Researcher: The target is a glutathione-dependent peroxiredoxin from Oceanicaulis.

Target sequence: MKVILGQRIPDVYVGHLDEAGSPVSISLRGILDQGTHIVIGVPGAFTPICTKRHLPRFIEKAPALKQSGFDQISCIVSNDPFAVDQWRRQIDPEGRLQFYADGPMAFSRWFGLTETLPDHLHMGERSKRYLLIVRNGVVQRVNIERTVIEFTCTGPEDLDADSLAF

Starting binder: GSSDREAFLEGFQRIVDLFDEGDIDGTIEALREMVEFFEEKGYVDKDEVFSYFYNFMYDDRFNDAMSQDDFDEFQRLINRLMDVAQ

This is the structural model for those sequences.
Amino acid sequence: MKVILGQRIPDVYVGHLDEAGSPVSISLRGILDQGTHIVIGVPGAFTPICTKRHLPRFIEKAPALKQSGFDQISCIVSNDPFAVDQWRRQIDPEGRLQFYADGPMAFSRWFGLTETLPDHLHMGERSKRYLLIVRNGVVQRVNIERTVIEFTCTGPEDLDADSLAF
Amino acid sequence: GSSDREAFLEGFQRIVDLFDEGDIDGTIEALREMVEFFEEKGYVDKDEVFSYFYNFMYDDRFNDAMSQDDFDEFQRLINRLMDVAQ
Repeated sequence: MKVILGQRIPDVYVGHLDEAGSPVSISLRGILDQGTHIVIGVPGAFTPICTKRHLPRFIEKAPALKQSGFDQISCIVSNDPFAVDQWRRQIDPEGRLQFYADGPMAFSRWFGLTETLPDHLHMGERSKRYLLIVRNGVVQRVNIERTVIEFTCTGPEDLDADSLAF
Repeated sequence: GSSDREAFLEGFQRIVDLFDEGDIDGTIEALREMVEFFEEKGYVDKDEVFSYFYNFMYDDRFNDAMSQDDFDEFQRLINRLMDVAQ
């Protein structure tokens, strides 16, 4: 699925841990079908750019972004919910973003947003780094980094809720 | 070829040496020189770029030493290098 702009969010389920620490499943379409959302896809929990640069900028800007009209900022992570929860606790202890585990990469694969990394890195297939703006379940902006070592177009500095495409 | 790999490794070692000396401006200029060299060649090995720069940029010293402006410029140069990576 290579056409992304204007597409409706797929009917896929993602995971997180409930208060008791058990994996639970949630409809991503159910989350994104109403309101205006920032959706961030990342190569993986604990990886350097995700942890040190990409997510910290969104966490810092999250209150201002929400004040400007974004209802939720969601990070889709190609790991199991146990790894994602530990990572989230480390980088976002105040819970400014929502983190969803997509170990099967059902969401990122649906958009064709995965990449197999060189074998010597022992990372396998990962979600690309990308940013979507979703309004009422429809993708209105798409920014995709070419490789996992790049972070040039998926930060919060380029977001303008008033210029959303439809 | 093997001469392209030698040029890459020599350029990368220069970047690391300048960084280890604390010369951030020199680090960025050395990367710019490498990028310009491989842009003229039209090719650089994608796996070499991933292997060496991923490890370099993973280091906490790199992240601690780079201002946001320096990181952004470093990223723009990496983006240009990846334009000729295969």

Modeller: Every structure and change in binding described here is predicted, not measured.

Researcher: Does changing binder Gln68 to Ile enhance binding?

Modeller: No, it reduces predicted binding. Gln68, in helix 5, rests against target Arg57, and with Ile the binder cannot be placed reliably. A branched, nonpolar side chain probably suits that charged neighbour poorly. The starting sequence remains the working design.

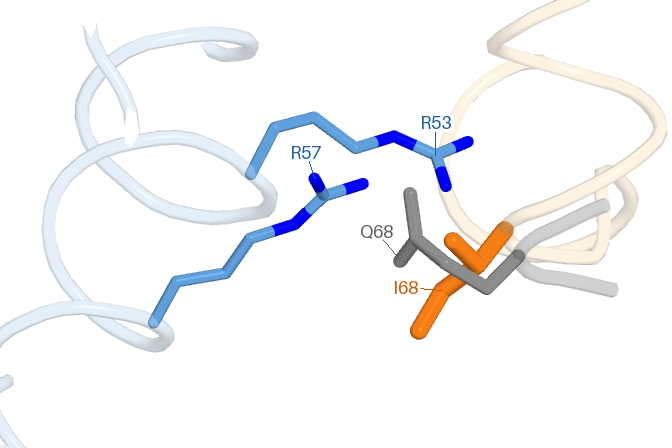
Gln68 to Ile, with the old side chain gray, the new one orange, and target Arg53 and Arg57 blue. Only one of the repeated predictions is pictured each time, with dashes for its possible hydrogen bonds; the text goes by what most predictions agree on, which may be fewer bonds.

Researcher: Where does Ile78 to Tyr stand relative to the working design?

Modeller: Level in predicted binding, so it is not kept. In helix 5, Ile touches target Ile149, and Tyr also reaches Glu150. Binder Tyr58 gains contact with Ile149 while binder Met82 loses Glu150, so the changes may offset each other.

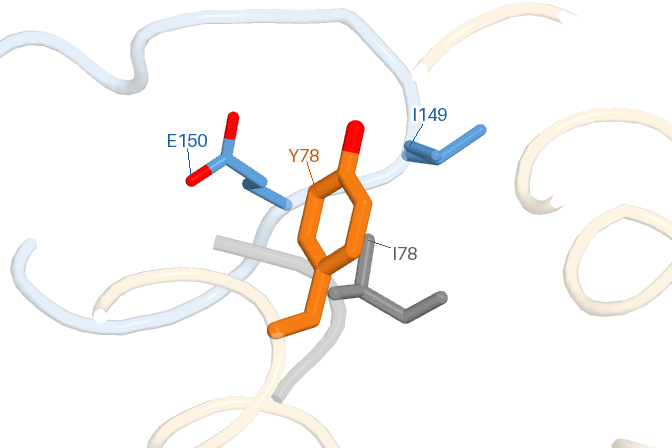
Ile78 to Tyr, with target Ile149 and Glu150.

Researcher: I'm considering ordering Asp47 to Ser with Asn79 to Ala. Does that bind better or worse?

Modeller: Neither; it is predicted to be about the same, and both are set aside. Position 47, in helix 3, has no lasting target contact either way. Position 79, in helix 5, trades a hydrogen bond to target Glu150 for one from its backbone to Arg146.

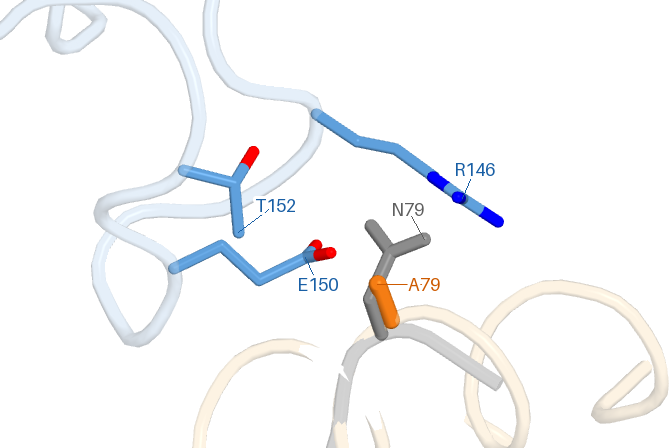
Asn79 to Ala, with target Arg146, Glu150 and Thr152.

Researcher: Does Phe71 to Tyr weaken or strengthen the association?

Modeller: It does neither in the prediction, so Phe stays. This helix 5 ring lies against target Arg53 and Phe151. Tyr retains only Arg53, while binder Phe50 picks up target Leu121. The added hydroxyl brings no evident benefit.

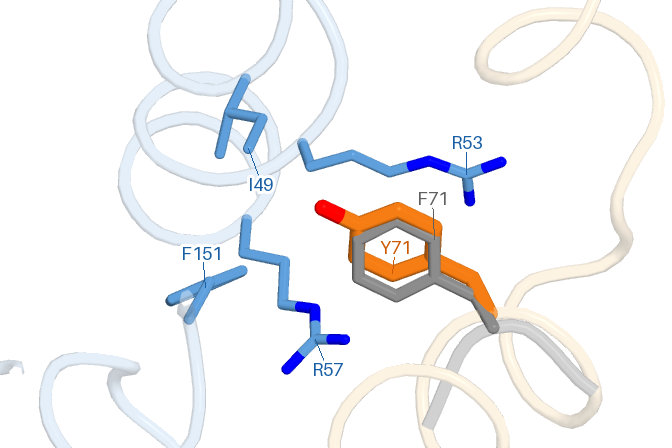
Phe71 to Tyr, with target Arg53, Arg57 and Phe151.

Researcher: What would you anticipate from Tyr58 to Glu?

Modeller: A large improvement in predicted binding. In this binder loop, Tyr touches target Pro48. Glu keeps that contact, adds target Ile49 and hydrogen-bonds to its backbone. Those residues begin a helix, where exposed backbone NH groups generally welcome a carboxylate, which may explain the gain.

Binder Asp60 and Asp64 also settle against target Lys52, and binder Phe50 against target Leu117, though binder Ile78 eases off Ile149. Glu58 enters the working design.

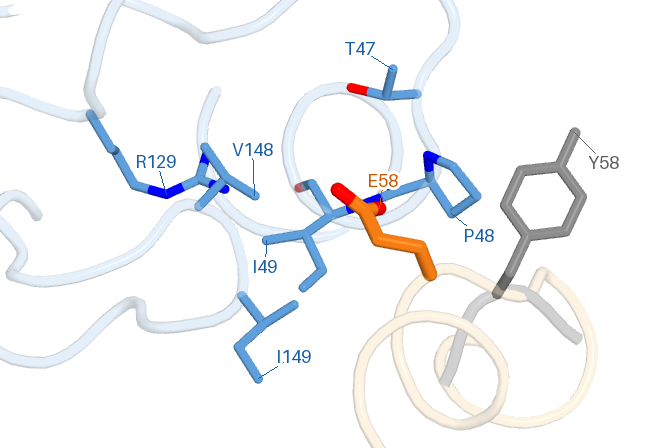
Tyr58 to Glu, with target Thr47, Pro48 and Ile49.

Researcher: Does Ser67 to Val with Gln68 to Asn enhance binding?

Modeller: No, predicted binding falls sharply, and both are dropped. Loop residue Ser67 only grazes target Arg53, while Gln68 meets Arg57. The variant has no dependable bound arrangement. Asn may be too short, but its effect cannot be separated from Val's.

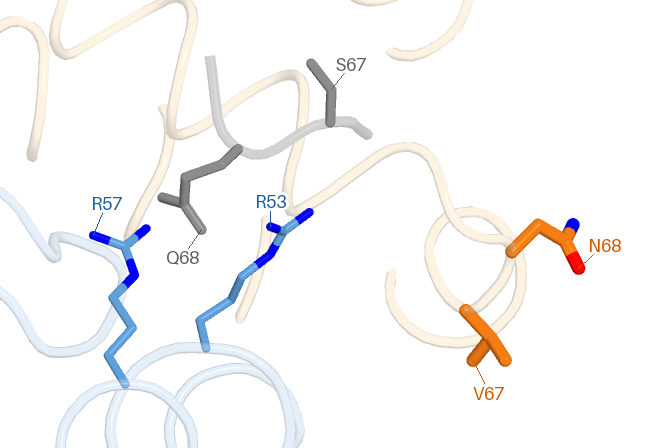
Ser67 to Val and Gln68 to Asn, laid onto the earlier design's pose, with target Arg53 and Arg57.

Researcher: Where does Phe71 to Leu stand?

Modeller: Far behind the working design in predicted binding, so Phe stays. Its contacts with target Arg53 and Phe151 give way to an uncertain placement of the binder. Since Tyr is tolerated, this site probably needs a flat aromatic ring, which suits both arginine and phenylalanine neighbours.

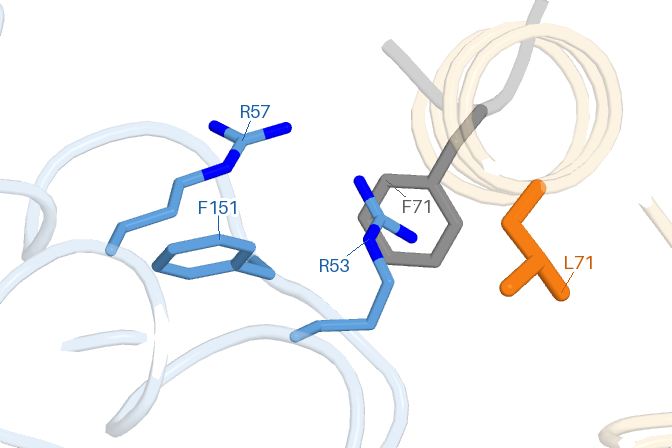
Phe71 to Leu, with target Arg53, Arg57 and Phe151.

Researcher: If I order Phe50 to Tyr, should I expect better or worse binding?

Modeller: Worse; predicted binding drops, and Phe is retained. From helix 3, it covers target Leu117, Pro118, Thr147, Val148 and Ile149. Tyr hydrogen-bonds to target Glu115 and the Val148 backbone but loses its packing with Leu117 and Val148. New contacts elsewhere, including binder Ser51 with target His120, do not rescue it. A hydroxyl may be costly on this largely nonpolar patch.

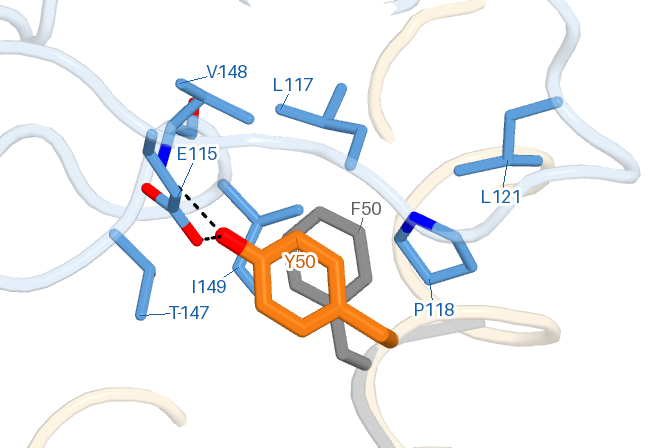
Phe50 to Tyr, with target Glu115, Leu117, Pro118 and Val148.

Researcher: Does Asn63 to Ser weaken or strengthen the association?

Modeller: It greatly weakens the modelled association, so Asn stays. In helix 4, Asn63 nestles against target Pro48 and Lys52, and its backbone hydrogen-bonds to Arg53. With Ser, no trustworthy complex emerges. Ser offers the same backbone, so the loss probably reflects its shorter side chain.

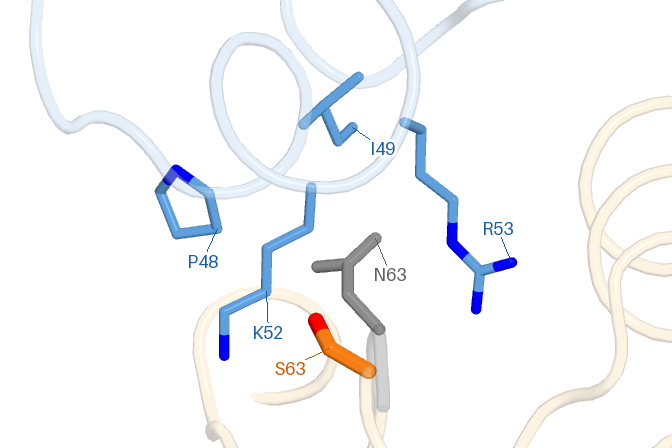
Asn63 to Ser, with target Pro48, Lys52 and Arg53.

Researcher: What outcome would you expect from Met82 to Glu?

Modeller: A steep predicted decline, so Met stays. In helix 5, it lies along target Arg146 and Glu150. Glu forms a salt bridge with Arg146 but brings negative charge close to Glu150, and binder Phe50 loses target Leu117 and Ile149. Repulsion and lost packing plausibly outweigh the bridge.

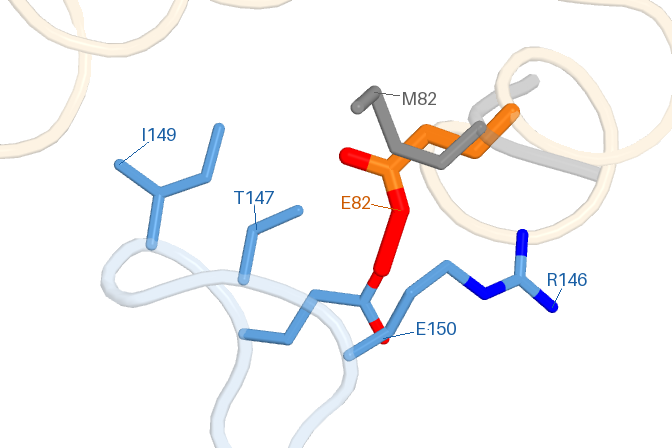
Met82 to Glu, with target Arg146 and Glu150.

Researcher: Does Ile78 to Tyr with Asn79 to Ser enhance binding?

Modeller: Yes, it enhances predicted binding, and both join the working design. Tyr sits against target Ile149 and Glu150, which Ile only skims. Where Asn79 hydrogen-bonds to Glu150, Ser engages target Arg146 through side chain and backbone. Binder Glu58 also replaces Met57 against Ile149. Tyr alone is neutral in the starting binder, but Ser is never isolated, so the credit belongs to the pair.

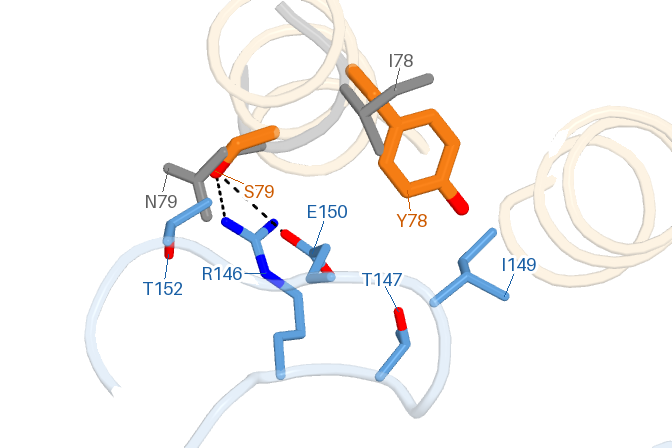
Ile78 to Tyr and Asn79 to Ser, with target Arg146, Ile149 and Glu150.

Researcher: Where does Phe71 to Tyr stand against this working design?

Modeller: Level again in the prediction, and Phe stays. Tyr keeps target Arg53 and loses Phe151, consistent with the ring being what matters.

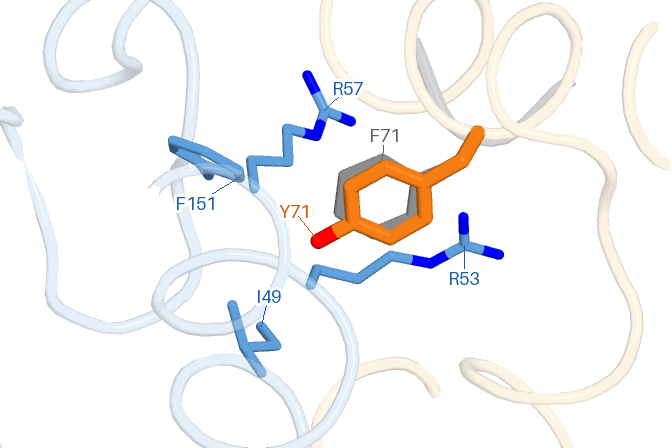
Phe71 to Tyr, with target Ile49, Arg53, Arg57 and Phe151.

Researcher: Suppose I order Asp64 to Gln with Ser67 to Trp. Better or worse?

Modeller: Much worse in predicted binding, so neither is kept. In helix 4, Gln still touches target Lys52 but cannot make Asp's salt bridge. Trp, like Ser, scarcely reaches target Arg53, and binder Ser79 loses its backbone bond to Arg146. Lost charge pairing, a bulky residue in the loop, or both could be responsible.

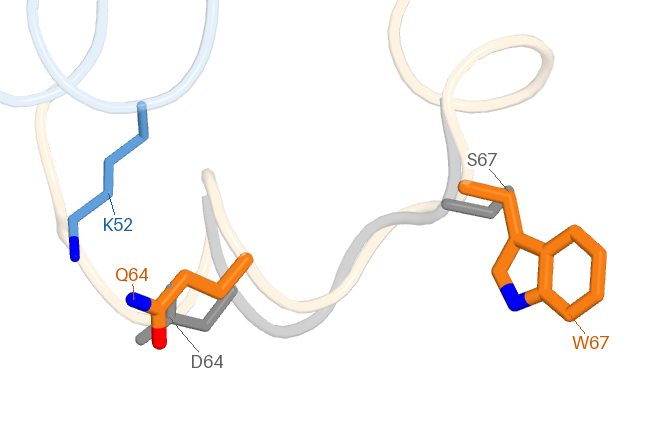
Asp64 to Gln and Ser67 to Trp, with target Lys52.

Researcher: Does Asp59 to Thr weaken or strengthen the association?

Modeller: It strengthens the predicted association, and Thr59 joins the working design. Either residue in this loop position merely brushes target Pro48, and binder Glu58 loses contact with target Ile149. The contacts do not explain the gain.

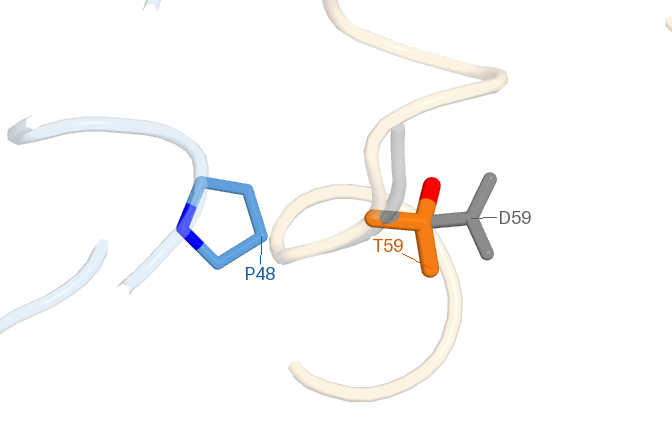
Asp59 to Thr, with target Pro48.

Researcher: What would you anticipate from Phe53 to Met with Asp64 to Lys?

Modeller: A decline in predicted binding, so both are left out. Position 53, in helix 3, hardly meets target Ile149 either way. Lys64 replaces the salt bridge to target Lys52 with neighbouring positive charges, and binder Ser79 again loses its backbone bond. The charge reversal is a likely cause, though it is not isolated.

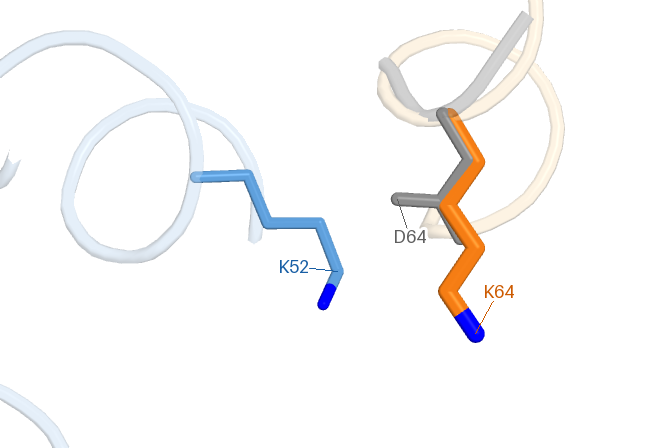
Asp64 to Lys, with target Lys52.

Researcher: Does Tyr54 to Lys with Met82 to Asp enhance binding?

Modeller: No, it greatly reduces predicted binding, and neither is adopted. Tyr54, in helix 3, covers target Leu117, Leu121, Val148 and Ile149, while Met82 leans on Arg146. The variant's position on the target is unresolved. Lys would put charge on a hydrophobic patch and Asp could repel target Glu150, so either substitution might hurt.

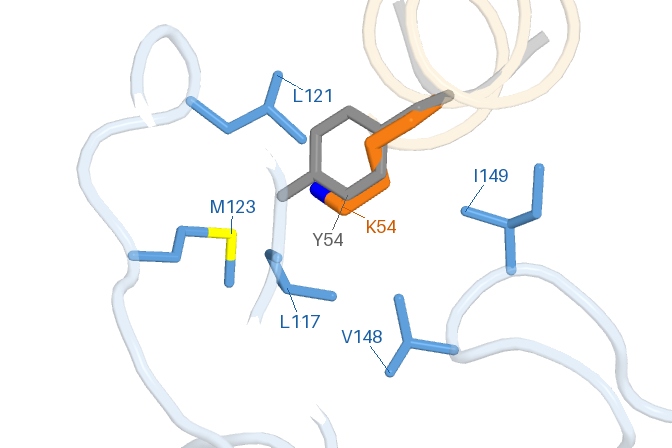
Tyr54 to Lys, with target Leu117, Leu121, Val148 and Ile149.

Researcher: Where does Tyr78 to Thr stand?

Modeller: Level in predicted binding, so Tyr stays. Thr gives up the ring's packing against target Ile149 and Glu150, only grazing Ile149, and binder Ser79 loses its backbone bond to Arg146. Neither the ring nor that bond appears essential.

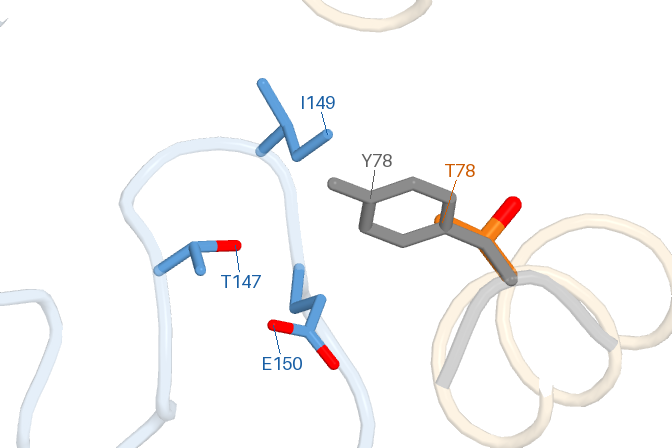
Tyr78 to Thr, with target Thr147, Ile149 and Glu150.

Researcher: Which design ranks best overall?

Modeller: The one carrying Tyr58 to Glu, Asp59 to Thr, Ile78 to Tyr and Asn79 to Ser. Its predicted binding is far better than the starting binder's, and its interface is confidently modelled.

Final sequence: GSSDREAFLEGFQRIVDLFDEGDIDGTIEALREMVEFFEEKGYVDKDEVFSYFYNFMETDRFNDAMSQDDFDEFQRLYSRLMDVAQ

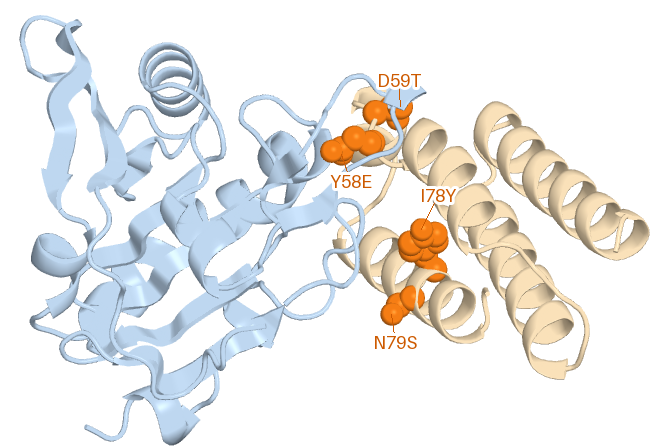
The final complex, with the target pale blue, the binder pale orange and the substituted side chains as orange spheres.

Researcher: What does this target want from a binder?

Modeller: The predictions favor Glu at binder position 58, meeting the backbone of target Ile49, with Thr beside it at 59 for reasons that remain unclear. They favor binder Phe50 and Tyr54 over the hydrophobic patch around target Val148 and Ile149, and an aromatic ring at binder position 71 against target Arg53.

Along the target's basic stretch of Lys52, Arg53 and Arg57, they favor polar and acidic partners: binder Asn63, Gln68 and probably Asp64. Near target Arg146 and Glu150, they favor uncharged Met82 and the Tyr78 and Ser79 pair, though position 78 is permissive. Binder Asp72 and Asp83 form salt bridges with target Arg57 and Arg146 respectively, and binder Gln75 hydrogen-bonds to the backbone of target Ile149 and Phe151, but no variant tests these.

The predictions argue against a hydroxyl on the ring at 50, Ser at 63, Ile at 68, Leu at 71 and an acid at 82. Paired substitutions also cast doubt on charge at 54 and on losing the acid at 64. An added hydrogen bond or salt bridge appears to be a poor trade here when it costs hydrophobic packing or brings like charges together.